Student: The target is a methyltransferase from Oscillospiraceae, and the sequence may be only one domain of it. Residues are numbered sequentially along each chain.
Target sequence: MHEESRDKIFVELFFPAGEKIYEARLPLDLRIHEITLLLSKLMEEIVPGSYKARGPAVLCDRKSGSIFSGVKTPRELGWKNGIQLLLL
Starting antibody, VH and VL: VH: QVQLQESGPGLVKPSETLSLTCAVSGYSIGLIAYLGWIRQPPGKGLEWIGSIFYSGKTNYNPSLKSRVTISVDTSKNQFSLKLSSVTAADTAVYYCAGEDYFIPGLANWGQGTLVTVSS VL: QSVLTQPPSVSAAPGQKVTISCSGSSSNIGSNEVSWYQQLPGTAPKLLIYDNSKRPSGIPDRFSGSKSGTSATLGITGLQTGDEADYYCGTEDSSNNAVFGGGTKLEIK

Modelled complex:
Amino acid sequence: MHEESRDKIFVELFFPAGEKIYEARLPLDLRIHEITLLLSKLMEEIVPGSYKARGPAVLCDRKSGSIFSGVKTPRELGWKNGIQLLLL
Amino acid sequence: QVQLQESGPGLVKPSETLSLTCAVSGYSIGLIAYLGWIRQPPGKGLEWIGSIFYSGKTNYNPSLKSRVTISVDTSKNQFSLKLSSVTAADTAVYYCAGEDYFIPGLANWGQGTLVTVSS
Amino acid sequence: QSVLTQPPSVSAAPGQKVTISCSGSSSNIGSNEVSWYQQLPGTAPKLLIYDNSKRPSGIPDRFSGSKSGTSATLGITGLQTGDEADYYCGTEDSSNNAVFGGGTKLEIK
């Protein structure tokens, strides 16, 4: 069970090209477009070529399929520990 | 493979500034969530000095805060420590260490470098 | 003056088991995850346990961790002479400052 933190949030990241679910700690006060870029770079390290050839990555709520507003932060969006994210 | 390596003078005179650099190889420093400096006086325990986060935000040990500066040079894949106005009490092995976004905790450590403060 | 309290030393025979305690407060261990570090003589610390109980790749399952309330425990079973080391707990306080225990020397008789 993951404890709540003032500046980080535990997420479950679904990354189709990586064929794996990743557990990660992400910043609560970084904007979604910054987080999306960070995640695409991290996944590129794990699966080379995964995001460079596809164009800009998109971060979605895995359960609803909704795309998060890039100008908002996880804190502003009310994310809770264990949120399931899909990186396309 | 990710490696951290400390460098800097092993001997510093009292009242001067201790200056160390940590070089990161095998991994982009911009993908590391948290980079920190920890020291260990001979025969003693670990003492956290300070950290720099993904955002560029720094946190410093309150007991050292007035004397510490930590900075990152992403173009060189390095980060650094400056500790001003040193005394013999600052003699220690200095480590750099890092935490990634997937494994919380300091998973990557440099080998450490002894800094002696002596007149 | 470590924020987290550990016994200064523990000892046990090869093949036995040992636990090492780490006591903190609601503002550190009570609110944040605990990690454990092994420091073999003359070497840098090595991450042994993260997220209270998880092992990084390469750490055998005879090392275990747990957390209850404001305390954490490292367990080591099947003790080997190579386990003789200093062990440190670590966490964050409410200001996101790192804090370490004072360290516990494990002696193998």
């Amino acid at each position: 069970m993951h404890e709540e933190s003032r500046d980080k949030i535990f997420v479950e990241l679904f990354f189709p090209a990586g064929e794996k679910i990743y557990e990660a700690r992400l910043p609560l006060d970084l904007r979604i477009h910054e987080i999306t870029l960070l995640l695409s770079k991290l996944m590129e390290e794990i699966v080379p070529g995964s995001y460079k050839a596809r164009g800009p990555a998109v971060l979605c709520d895995r359960k609803s399929g909704s795309i998060f507003s890039g100008v908002k932060t996880p804190r502003e969006l009310g994310w809770k520990n264990g949120i399931q994210l899909l990186l396309l | 493979q990710v490696q951290l390596q400390e460098s800097g003078p092993g001997l510093v005179k009292p009242s001067e500034t201790l200056s160390l650099t940590c070089a990161v190889s095998g991994y982009s420093i911009g993908l590391i969530a948290y980079l920190g400096w920890i020291r260990q006086p001979p025969g003693k325990g670990l003492e956290w000095i300070g950290s720099i986060f993904y955002s560029g935000k720094t946190n410093y040990n309150p007991s050292l805060k007035s004397r510490v500066t930590i900075s990152v040079d992403t173009s060189k894949n390095q980060f650094s420590l400056k500790l001003s106005s040193v005394t013999a009490a600052d003699t220690a092995v200095y480590y750099c260490a890092g935490e990634d976004y997937f494994i919380p905790g300091l998973a990557n450590w440099g080998q450490g470098t002894l800094v002696t403060v002596s007149s | 003056q470590s924020v987290l309290t550990q016994p200064p030393s523990v000892s046990a025979a090869p093949g036995q088991k040992v636990t090492i305690s780490c006591s903190g407060s609601s503002s550190n261990i009570g609110s944040n995850e605990v990690s454990w570090y092994q420091q073999l003589p003359g070497t840098a610390p090595k991450l042994l346990i993260y997220d209270n109980s998880k092992r990084p790749s390469g750490i055998p399952d005879r090392f275990s961790g747990s957390k209850s309330g404001t305390s954490a425990t490292l367990g080591i079973t099947g003790l080997q002479t190579g386990d003789e080391a200093d062990y440190y707990c670590g966490t964050e306080d409410s200001s996101n400052n790192a804090v370490f225990g004072g360290g516990t020397k494990l002696e193998i008789k």
No binding has been measured here: the structures and every effect on binding are a model's predictions. The first mutant combines F53L in CDR-H2 and I103P in CDR-H3 of VH with N52D in CDR-L2 of VL. Keep or toss, binding-wise?

Tutor: Toss; predicted binding worsens. None of the three original residues holds a lasting contact with the target. Leu53 of VH gains one, against the target's Asp7, while Pro103 of VH and Asp52 of VL gain nothing. Elsewhere, Leu31 of VH loses its contact with the target's Glu45, and Tyr54 of VH loses Pro27. Those losses may outweigh the small gain, but the model can't say which change causes them. The starting antibody remains the working design.

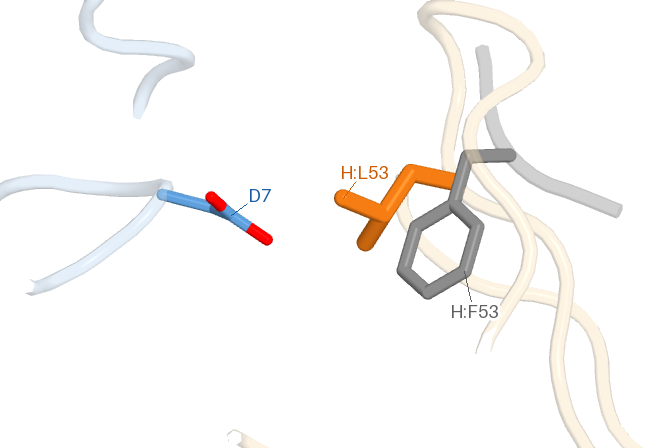
Close-up of VH F53L near the target's Asp7, with the old side chain gray, the new one orange and the target blue. Throughout, dashed lines are the polar contacts of just the one model drawn; the text counts only contacts that most of the models share.

Student: Next come Y54N in CDR-H2 and Y101E in CDR-H3, both in VH, with S31T in CDR-L1 of VL. How would you summarise the binding consequence for the target?

Tutor: Much reduced binding, by prediction. In the working design, Tyr54 of VH lies against the target's Pro27 and Leu30. Tyr101 of VH pairs backbone to backbone with Arg25, and its side chain rests on Pro27, Leu38 and Leu42. Ser31 of VL only brushes Glu3. The mutant has no reliable predicted pose, so its new contacts can't be read. A likely factor is Glu101, which puts a charge among nonpolar side chains, though the three changes aren't separated. The working design stays.

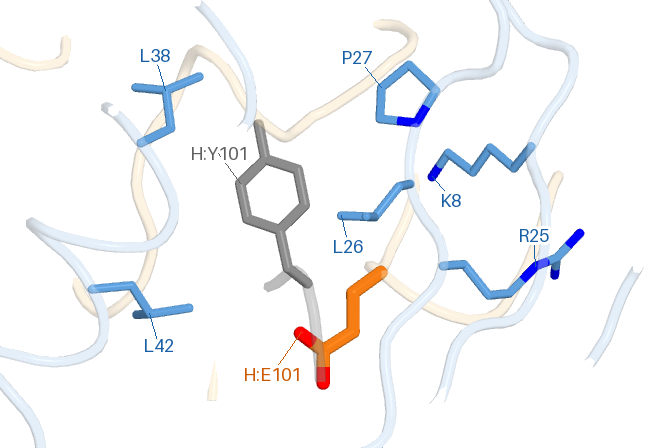
Close-up of VH Y101E with the target's Lys8, Arg25, Leu26, Pro27, Leu38 and Leu42.

Student: Now L31M in CDR-H1 of VH, plus E33R in CDR-L1 and E92Y in CDR-L3 of VL. Does this mutant reduce binding to the target?

Tutor: Yes, the model predicts a large reduction. Before the changes, Leu31 of VH sits against the target's Lys41, Leu42 and Glu45. The two VL glutamates form salt bridges, Glu33 with Arg25 and Glu92 with Lys8. Afterwards the model can't place the complex with confidence. Removing both acids probably hurts, since they face basic target residues and Arg33 would even bring like charge towards Arg25. How much L31M adds is unknown. The working design is unchanged.

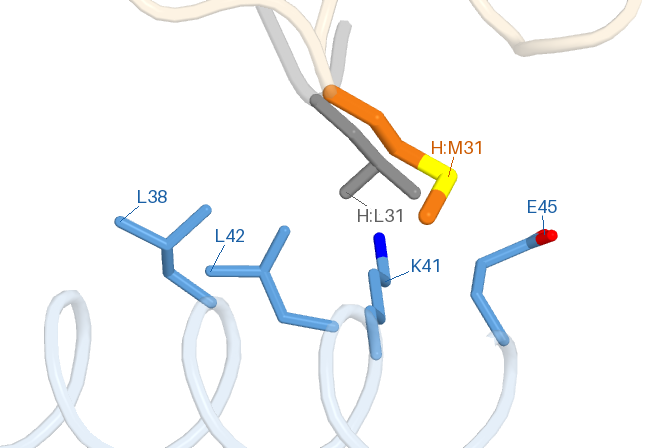
Close-up of VH L31M, laid onto the earlier design's pose, with the target's Leu38, Lys41, Leu42 and Glu45.

Student: A single change this time: F102L in CDR-H3 of VH. How's binding affected?

Tutor: Very negatively, according to the prediction. Phe102 of VH lies against the target's Tyr22, Ala24, Leu42 and Ile46, a largely nonpolar patch. With leucine there, the predicted pose is no longer dependable. Leucine is also nonpolar, but it is smaller and lacks the aromatic ring, so it probably covers the patch less well. Because nothing else changes, the loss belongs to this position. The working design keeps Phe102.

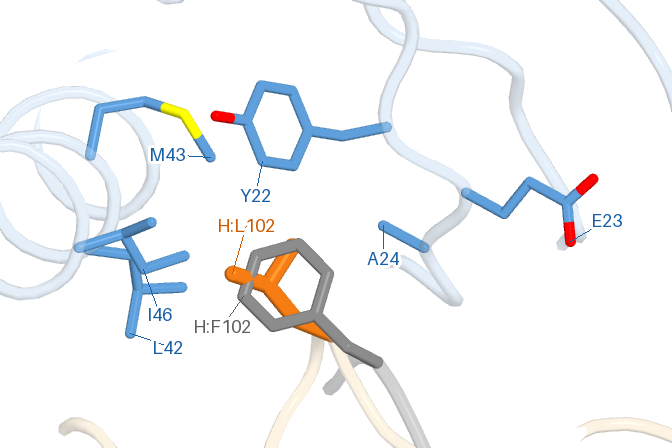
Close-up of VH F102L with the target's Tyr22, Glu23, Ala24, Leu42, Met43 and Ile46.

Student: Moving to VL, S94I is in CDR-L3. Would you classify it as affinity-enhancing, affinity-reducing or neutral?

Tutor: Predicted affinity-enhancing, by a plain margin. Ser94 of VL only grazes the target's Arg6, whereas Ile94 makes a hydrogen bond to Arg6 through its own backbone. That is a firmer contact, but it doesn't come from the isoleucine side chain, so the contacts alone don't show why isoleucine suits the site. S94I is carried forward into the working design.

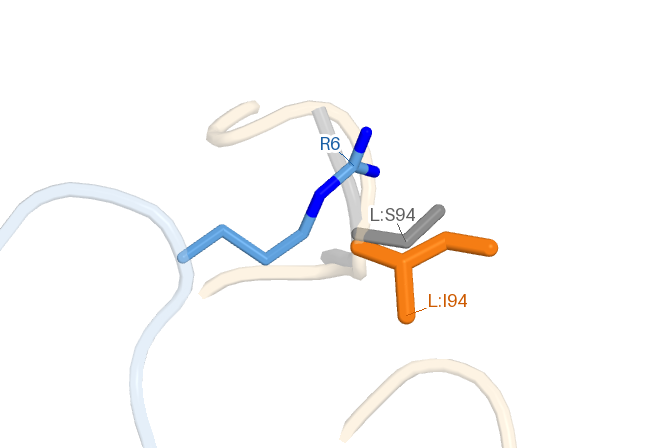
Close-up of VL S94I with the target's Arg6.

Student: At the same VL position, I94R replaces the new isoleucine with a long, charged side chain. For my report, what is its expected effect on binding?

Tutor: Expected to have essentially no effect. Arg94 of VL loses the backbone hydrogen bond to the target's Arg6 and finds no lasting contact in its place, yet predicted binding holds. That suggests the hydrogen bond matters little by itself, and it leaves the benefit of S94I unexplained. With no gain to justify a switch, the working design keeps Ile94.

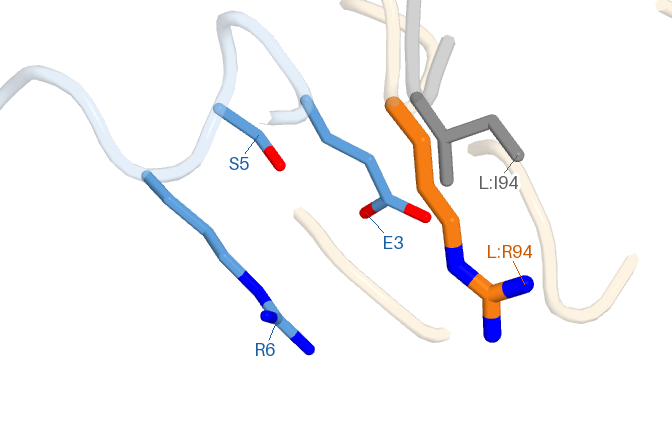
Close-up of VL I94R with the target's Glu3, Ser5 and Arg6.

Student: The next mutant has L31Q in CDR-H1 and F102K in CDR-H3 of VH, with N96R in CDR-L3 of VL. Keep or toss?

Tutor: Toss; predicted binding worsens greatly. Leu31 of VH rests on the target's Lys41 and Leu42, and Phe102 of VH on Tyr22, Ala24, Leu42 and Ile46. Asn96 of VL merely skims Asp7. No trustworthy pose comes out for the mutant. Lysine at VH 102 is probably a poor match, being charged where the patch is mostly nonpolar, but the share of each change can't be settled. The working design stands.

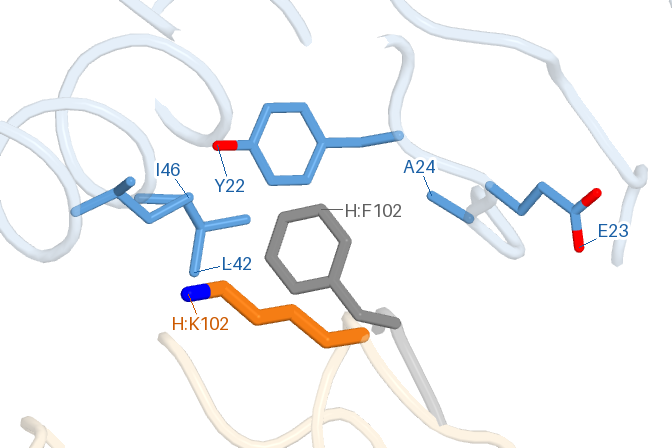
Close-up of VH F102K, laid onto the earlier design's pose, with the target's Tyr22, Glu23, Ala24, Leu42 and Ile46.

Student: Three VH changes come together here: L31Y in CDR-H1, then Y101W and F102Q in CDR-H3. Can you summarise the consequence for binding?

Tutor: Strongly reduced binding, as modelled. The residues replaced are Leu31, against the target's Lys41 and Leu42; Tyr101, paired with Arg25 and resting on Pro27, Leu38 and Leu42; and Phe102, against Tyr22, Ala24, Leu42 and Ile46. The model again finds no pose it can support. Gln102 is polar and has no ring, which probably weakens the contact with the nonpolar patch. Whether Tyr31 or Trp101 does harm can't be told from this mutant. The working design doesn't move.

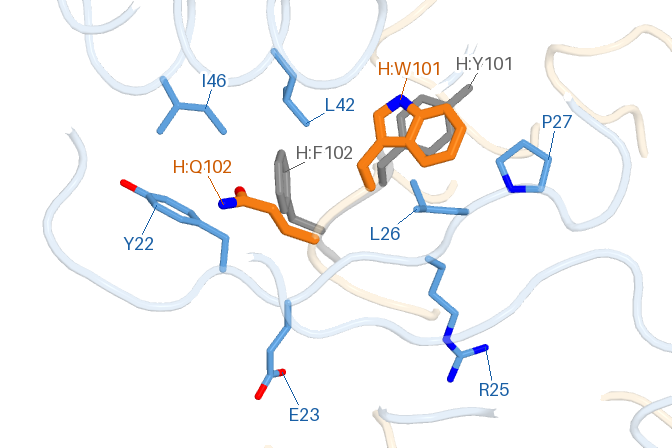
Close-up of VH Y101W and F102Q with the target's Tyr22, Glu23, Arg25, Leu26, Pro27, Leu42 and Ile46.

Student: E33F in CDR-L1 of VL is tested alone. Does it reduce binding to the target?

Tutor: Yes, it is predicted to reduce it. The side chain of Glu33 in VL forms a salt bridge with the target's Arg25 and a hydrogen bond to the backbone of Glu3. Phe33 still touches both residues, but only by resting against them. The likely cost is the lost negative charge opposite Arg25, which an aromatic ring doesn't replace. The working design keeps Glu33.

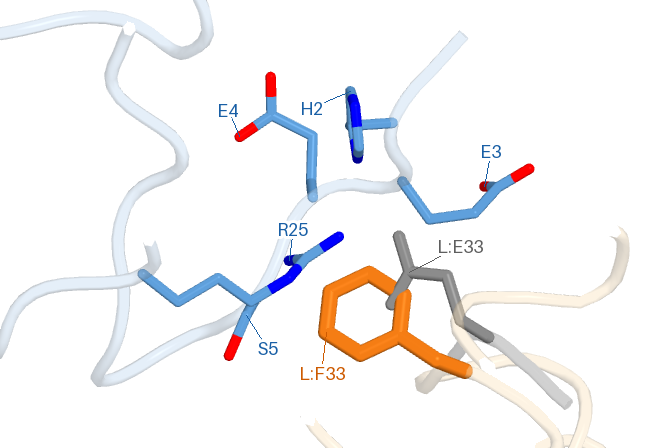
Close-up of VL E33F with the target's His2, Glu3, Glu4, Ser5 and Arg25.

Student: This one joins A33M in CDR-H1 and Y101F in CDR-H3 of VH with I94S in CDR-L3 of VL. How's binding affected?

Tutor: Very negatively, the model predicts. Phe101 of VH keeps every contact Tyr101 had: the backbone pairing with the target's Arg25 and the packing against Pro27, Leu38 and Leu42. Ser94 of VL restores the starting residue and gives up the backbone hydrogen bond to Arg6. Met33 of VH, where alanine held no lasting contact, now touches Lys8 and Arg25. The contacts don't explain so large a loss. The bulkier methionine is a suspect, not a proven cause. The working design remains.

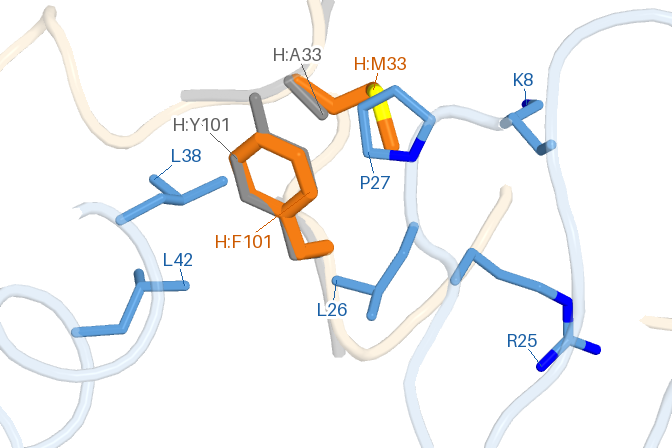
Close-up of VH Y101F and A33M with the target's Lys8, Arg25, Leu26, Pro27, Leu38 and Leu42.

Student: F102L in VH returns, now with S31T in CDR-L1 and D51E in CDR-L2 of VL. Which class: enhancing, reducing or neutral?

Tutor: Predicted affinity-reducing, and by a lot. Phe102 of VH covers the same patch as before, the target's Tyr22, Ala24, Leu42 and Ile46. The VL residues do little: Ser31 brushes Glu3 and Glu4, and Asp51 brushes His2 and Arg25. The mutant's pose is too uncertain to interpret. F102L alone already gives a large loss, so it probably accounts for much of this one, while the VL changes remain unjudged. The working design is kept.

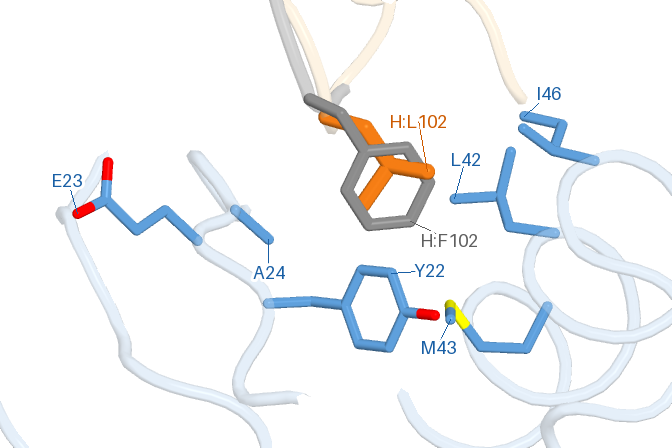
Close-up of VH F102L with the target's Tyr22, Glu23, Ala24, Leu42, Met43 and Ile46.

Student: Next are Y27W in CDR-H1 and Y101F in CDR-H3 of VH, with N96D in CDR-L3 of VL. What effect on binding should my report expect?

Tutor: Expected to diminish binding. Trp27 of VH keeps Tyr27's contact with the target's Glu45 and adds Leu42. Phe101 of VH again retains all of Tyr101's contacts. The visible problem is in VL: Asp96 sits close to the target's Asp7, and Glu33 now lies close to Glu3. Repulsion between these negative charges probably contributes, though the changes aren't tested apart. The working design still has Tyr27, Tyr101 and Asn96.

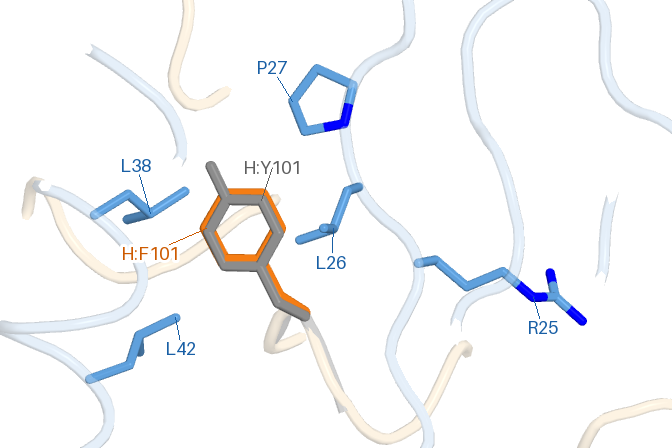
Close-up of VH Y101F with the target's Arg25, Leu26, Pro27, Leu38 and Leu42.

Student: Here Y54F in CDR-H2 and Y101F in CDR-H3 of VH are combined with D51S in CDR-L2 of VL. Keep or toss?

Tutor: Keep; predicted binding improves plainly. Tyr54 of VH rests on the target's Pro27, while Phe54 moves to Leu30 and Leu38. Phe101 of VH preserves Tyr101's contacts, and Ser51 of VL grazes Arg25 much as Asp51 grazed His2 and Arg25. Elsewhere in VH, Tyr34 gains a hydrogen bond and packing with Lys8, and Phe53 reaches Asp7. Phe54 is nonpolar like its new neighbours, which may help, but credit can't be divided among the three. All three join S94I in the working design.

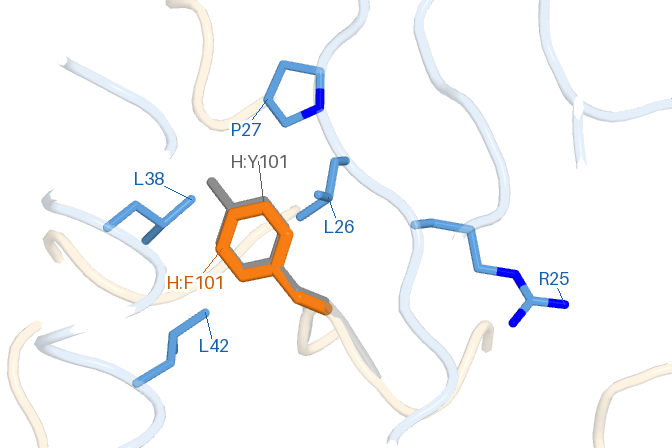
Close-up of VH Y101F with the target's Arg25, Leu26, Pro27, Leu38 and Leu42.

Student: F54Q then changes that new VH phenylalanine. Summarise the binding consequence, please.

Tutor: Reduced binding, by prediction. Phe54 of VH lies firmly against the target's Leu30 and Leu38; Gln54 only skims them and Pro27. The hydrogen bond between Tyr34 of VH and Lys8 also disappears. A polar side chain is probably a weaker partner for these nonpolar residues. This is a single change, so the loss can be assigned to it. Phe54 stays in the working design.

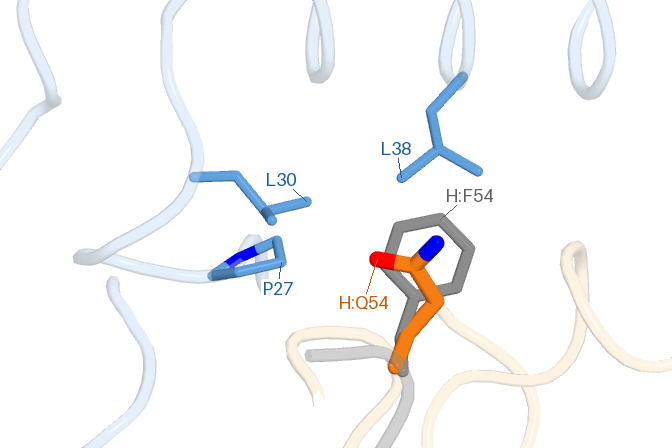
Close-up of VH F54Q with the target's Pro27, Leu30 and Leu38.

Student: What about F54S in CDR-H2 and F102H in CDR-H3 of VH, together with N96L in CDR-L3 of VL? Does that reduce binding?

Tutor: Yes, the predicted reduction is large. Phe54 of VH contacts the target's Leu30 and Leu38, and Phe102 of VH contacts Tyr22, Ala24, Leu42, Met43 and Ile46. In the current working design, Asn96 of VL also hydrogen-bonds to Asp7. With all three replaced, no pose is convincing. Ser54 and His102 are both more polar than phenylalanine, a probable handicap on nonpolar ground, but the individual effects are mixed together. The working design is retained.

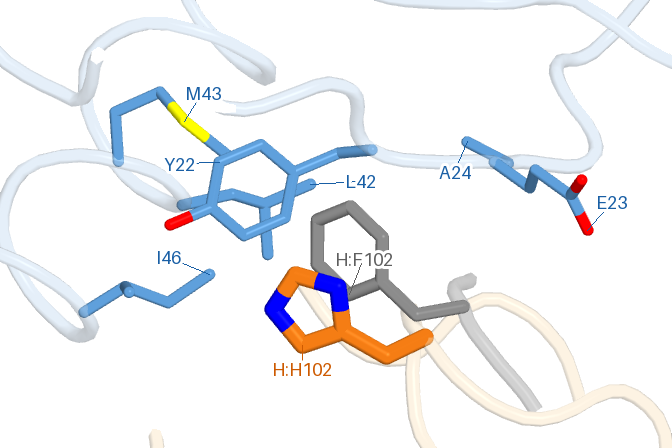
Close-up of VH F102H, laid onto the earlier design's pose, with the target's Tyr22, Glu23, Ala24, Leu42, Met43 and Ile46.

Student: N96L in VL is now tried by itself. How's binding affected?

Tutor: Very negatively, as predicted. Asn96 of VL hydrogen-bonds to the target's Asp7; Leu96 has no lasting contact. Three VH contacts go too: Tyr34's hydrogen bond to Lys8, Phe53's packing against Asp7, and Lys57's salt bridge with Asp7. Leucine can't replace asparagine's polar side chain beside a charged residue, which is probably where the trouble begins. The working design keeps Asn96.

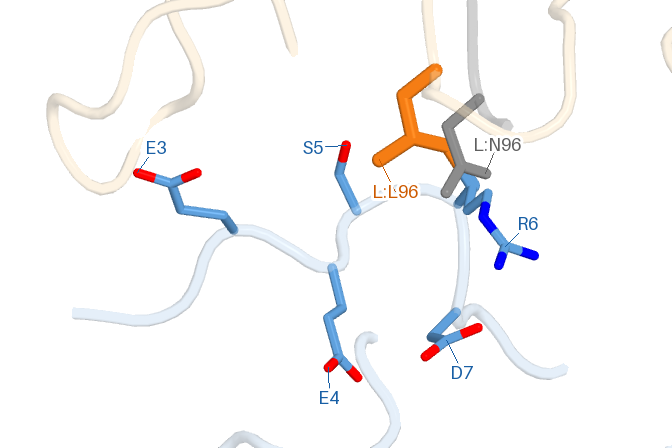
Close-up of VL N96L with the target's Glu3, Glu4, Ser5, Arg6 and Asp7.

Student: And Y27L in CDR-H1 of VH, with S31G in CDR-L1 and N52S in CDR-L2 of VL: enhancing, reducing or neutral?

Tutor: Predicted affinity-reducing, with a large drop. Leu27 of VH still touches the target's Glu45, as Tyr27 did, and neither VL position has a lasting contact before or after. Glu99 of VH and Glu92 of VL gain salt bridges with Arg25. Against that, Glu33 of VL loses its salt bridge with Arg25, Tyr34 of VH loses its hydrogen bond to Lys8, and Phe101 of VH loses Pro27. The contacts don't clearly explain the size of the drop, or which change drives it. The working design is unchanged.

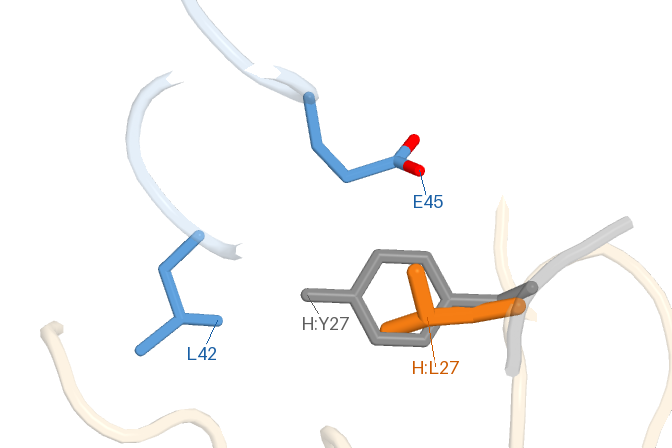
Close-up of VH Y27L with the target's Leu42 and Glu45.

Student: So which design is the overall best?

Tutor: The working design, carrying Y54F and Y101F in VH and D51S and S94I in VL. It is predicted to bind far better than the starting antibody.
Best design, VH and VL: VH: QVQLQESGPGLVKPSETLSLTCAVSGYSIGLIAYLGWIRQPPGKGLEWIGSIFFSGKTNYNPSLKSRVTISVDTSKNQFSLKLSSVTAADTAVYYCAGEDFFIPGLANWGQGTLVTVSS VL: QSVLTQPPSVSAAPGQKVTISCSGSSSNIGSNEVSWYQQLPGTAPKLLIYSNSKRPSGIPDRFSGSKSGTSATLGITGLQTGDEADYYCGTEDISNNAVFGGGTKLEIK

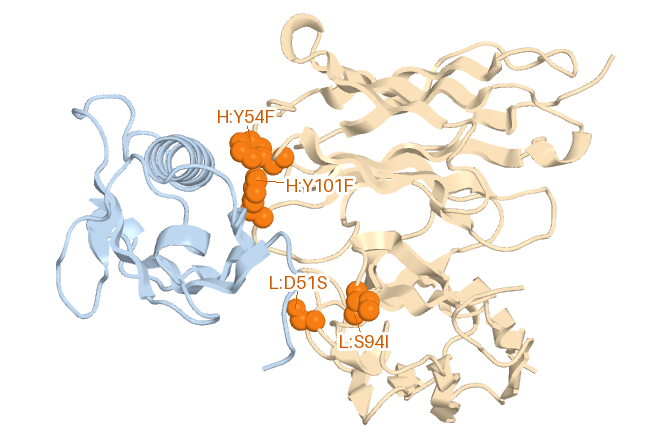
The whole final complex, with the target pale blue, the antibody pale orange and the side chains that differ from the start shown as orange spheres.

Student: What does this target want from a binder?

Tutor: The predictions favor a large, nonpolar aromatic at VH 102, against the target's Tyr22, Ala24, Leu42, Met43 and Ile46. Leucine fails there even alone, and lysine, glutamine and histidine appear only in mutants that do much worse. At VH 54, phenylalanine suits Leu30 and Leu38, and glutamine is weaker. At VH 101, phenylalanine keeps tyrosine's contacts and belongs to the best design, though its own effect is never isolated.

In VL, the predictions favor glutamate at 33, facing Arg25, and asparagine at 96, beside Asp7. Phenylalanine at 33 and leucine at 96 each cost binding alone. Position 94 is more forgiving: isoleucine improves on serine, and arginine does about as well as isoleucine.

Other charge pairs look worth preserving, though they are less tested: Glu92 of VL with Lys8, Lys54 of VL with Glu23, and Lys57 of VH with Asp7. Avoid polar or charged replacements on the nonpolar patch, and avoid adding negative charge near Asp7. Treat VH 27, 31 and 33 with caution, since their changes were only tested in combinations that lost binding.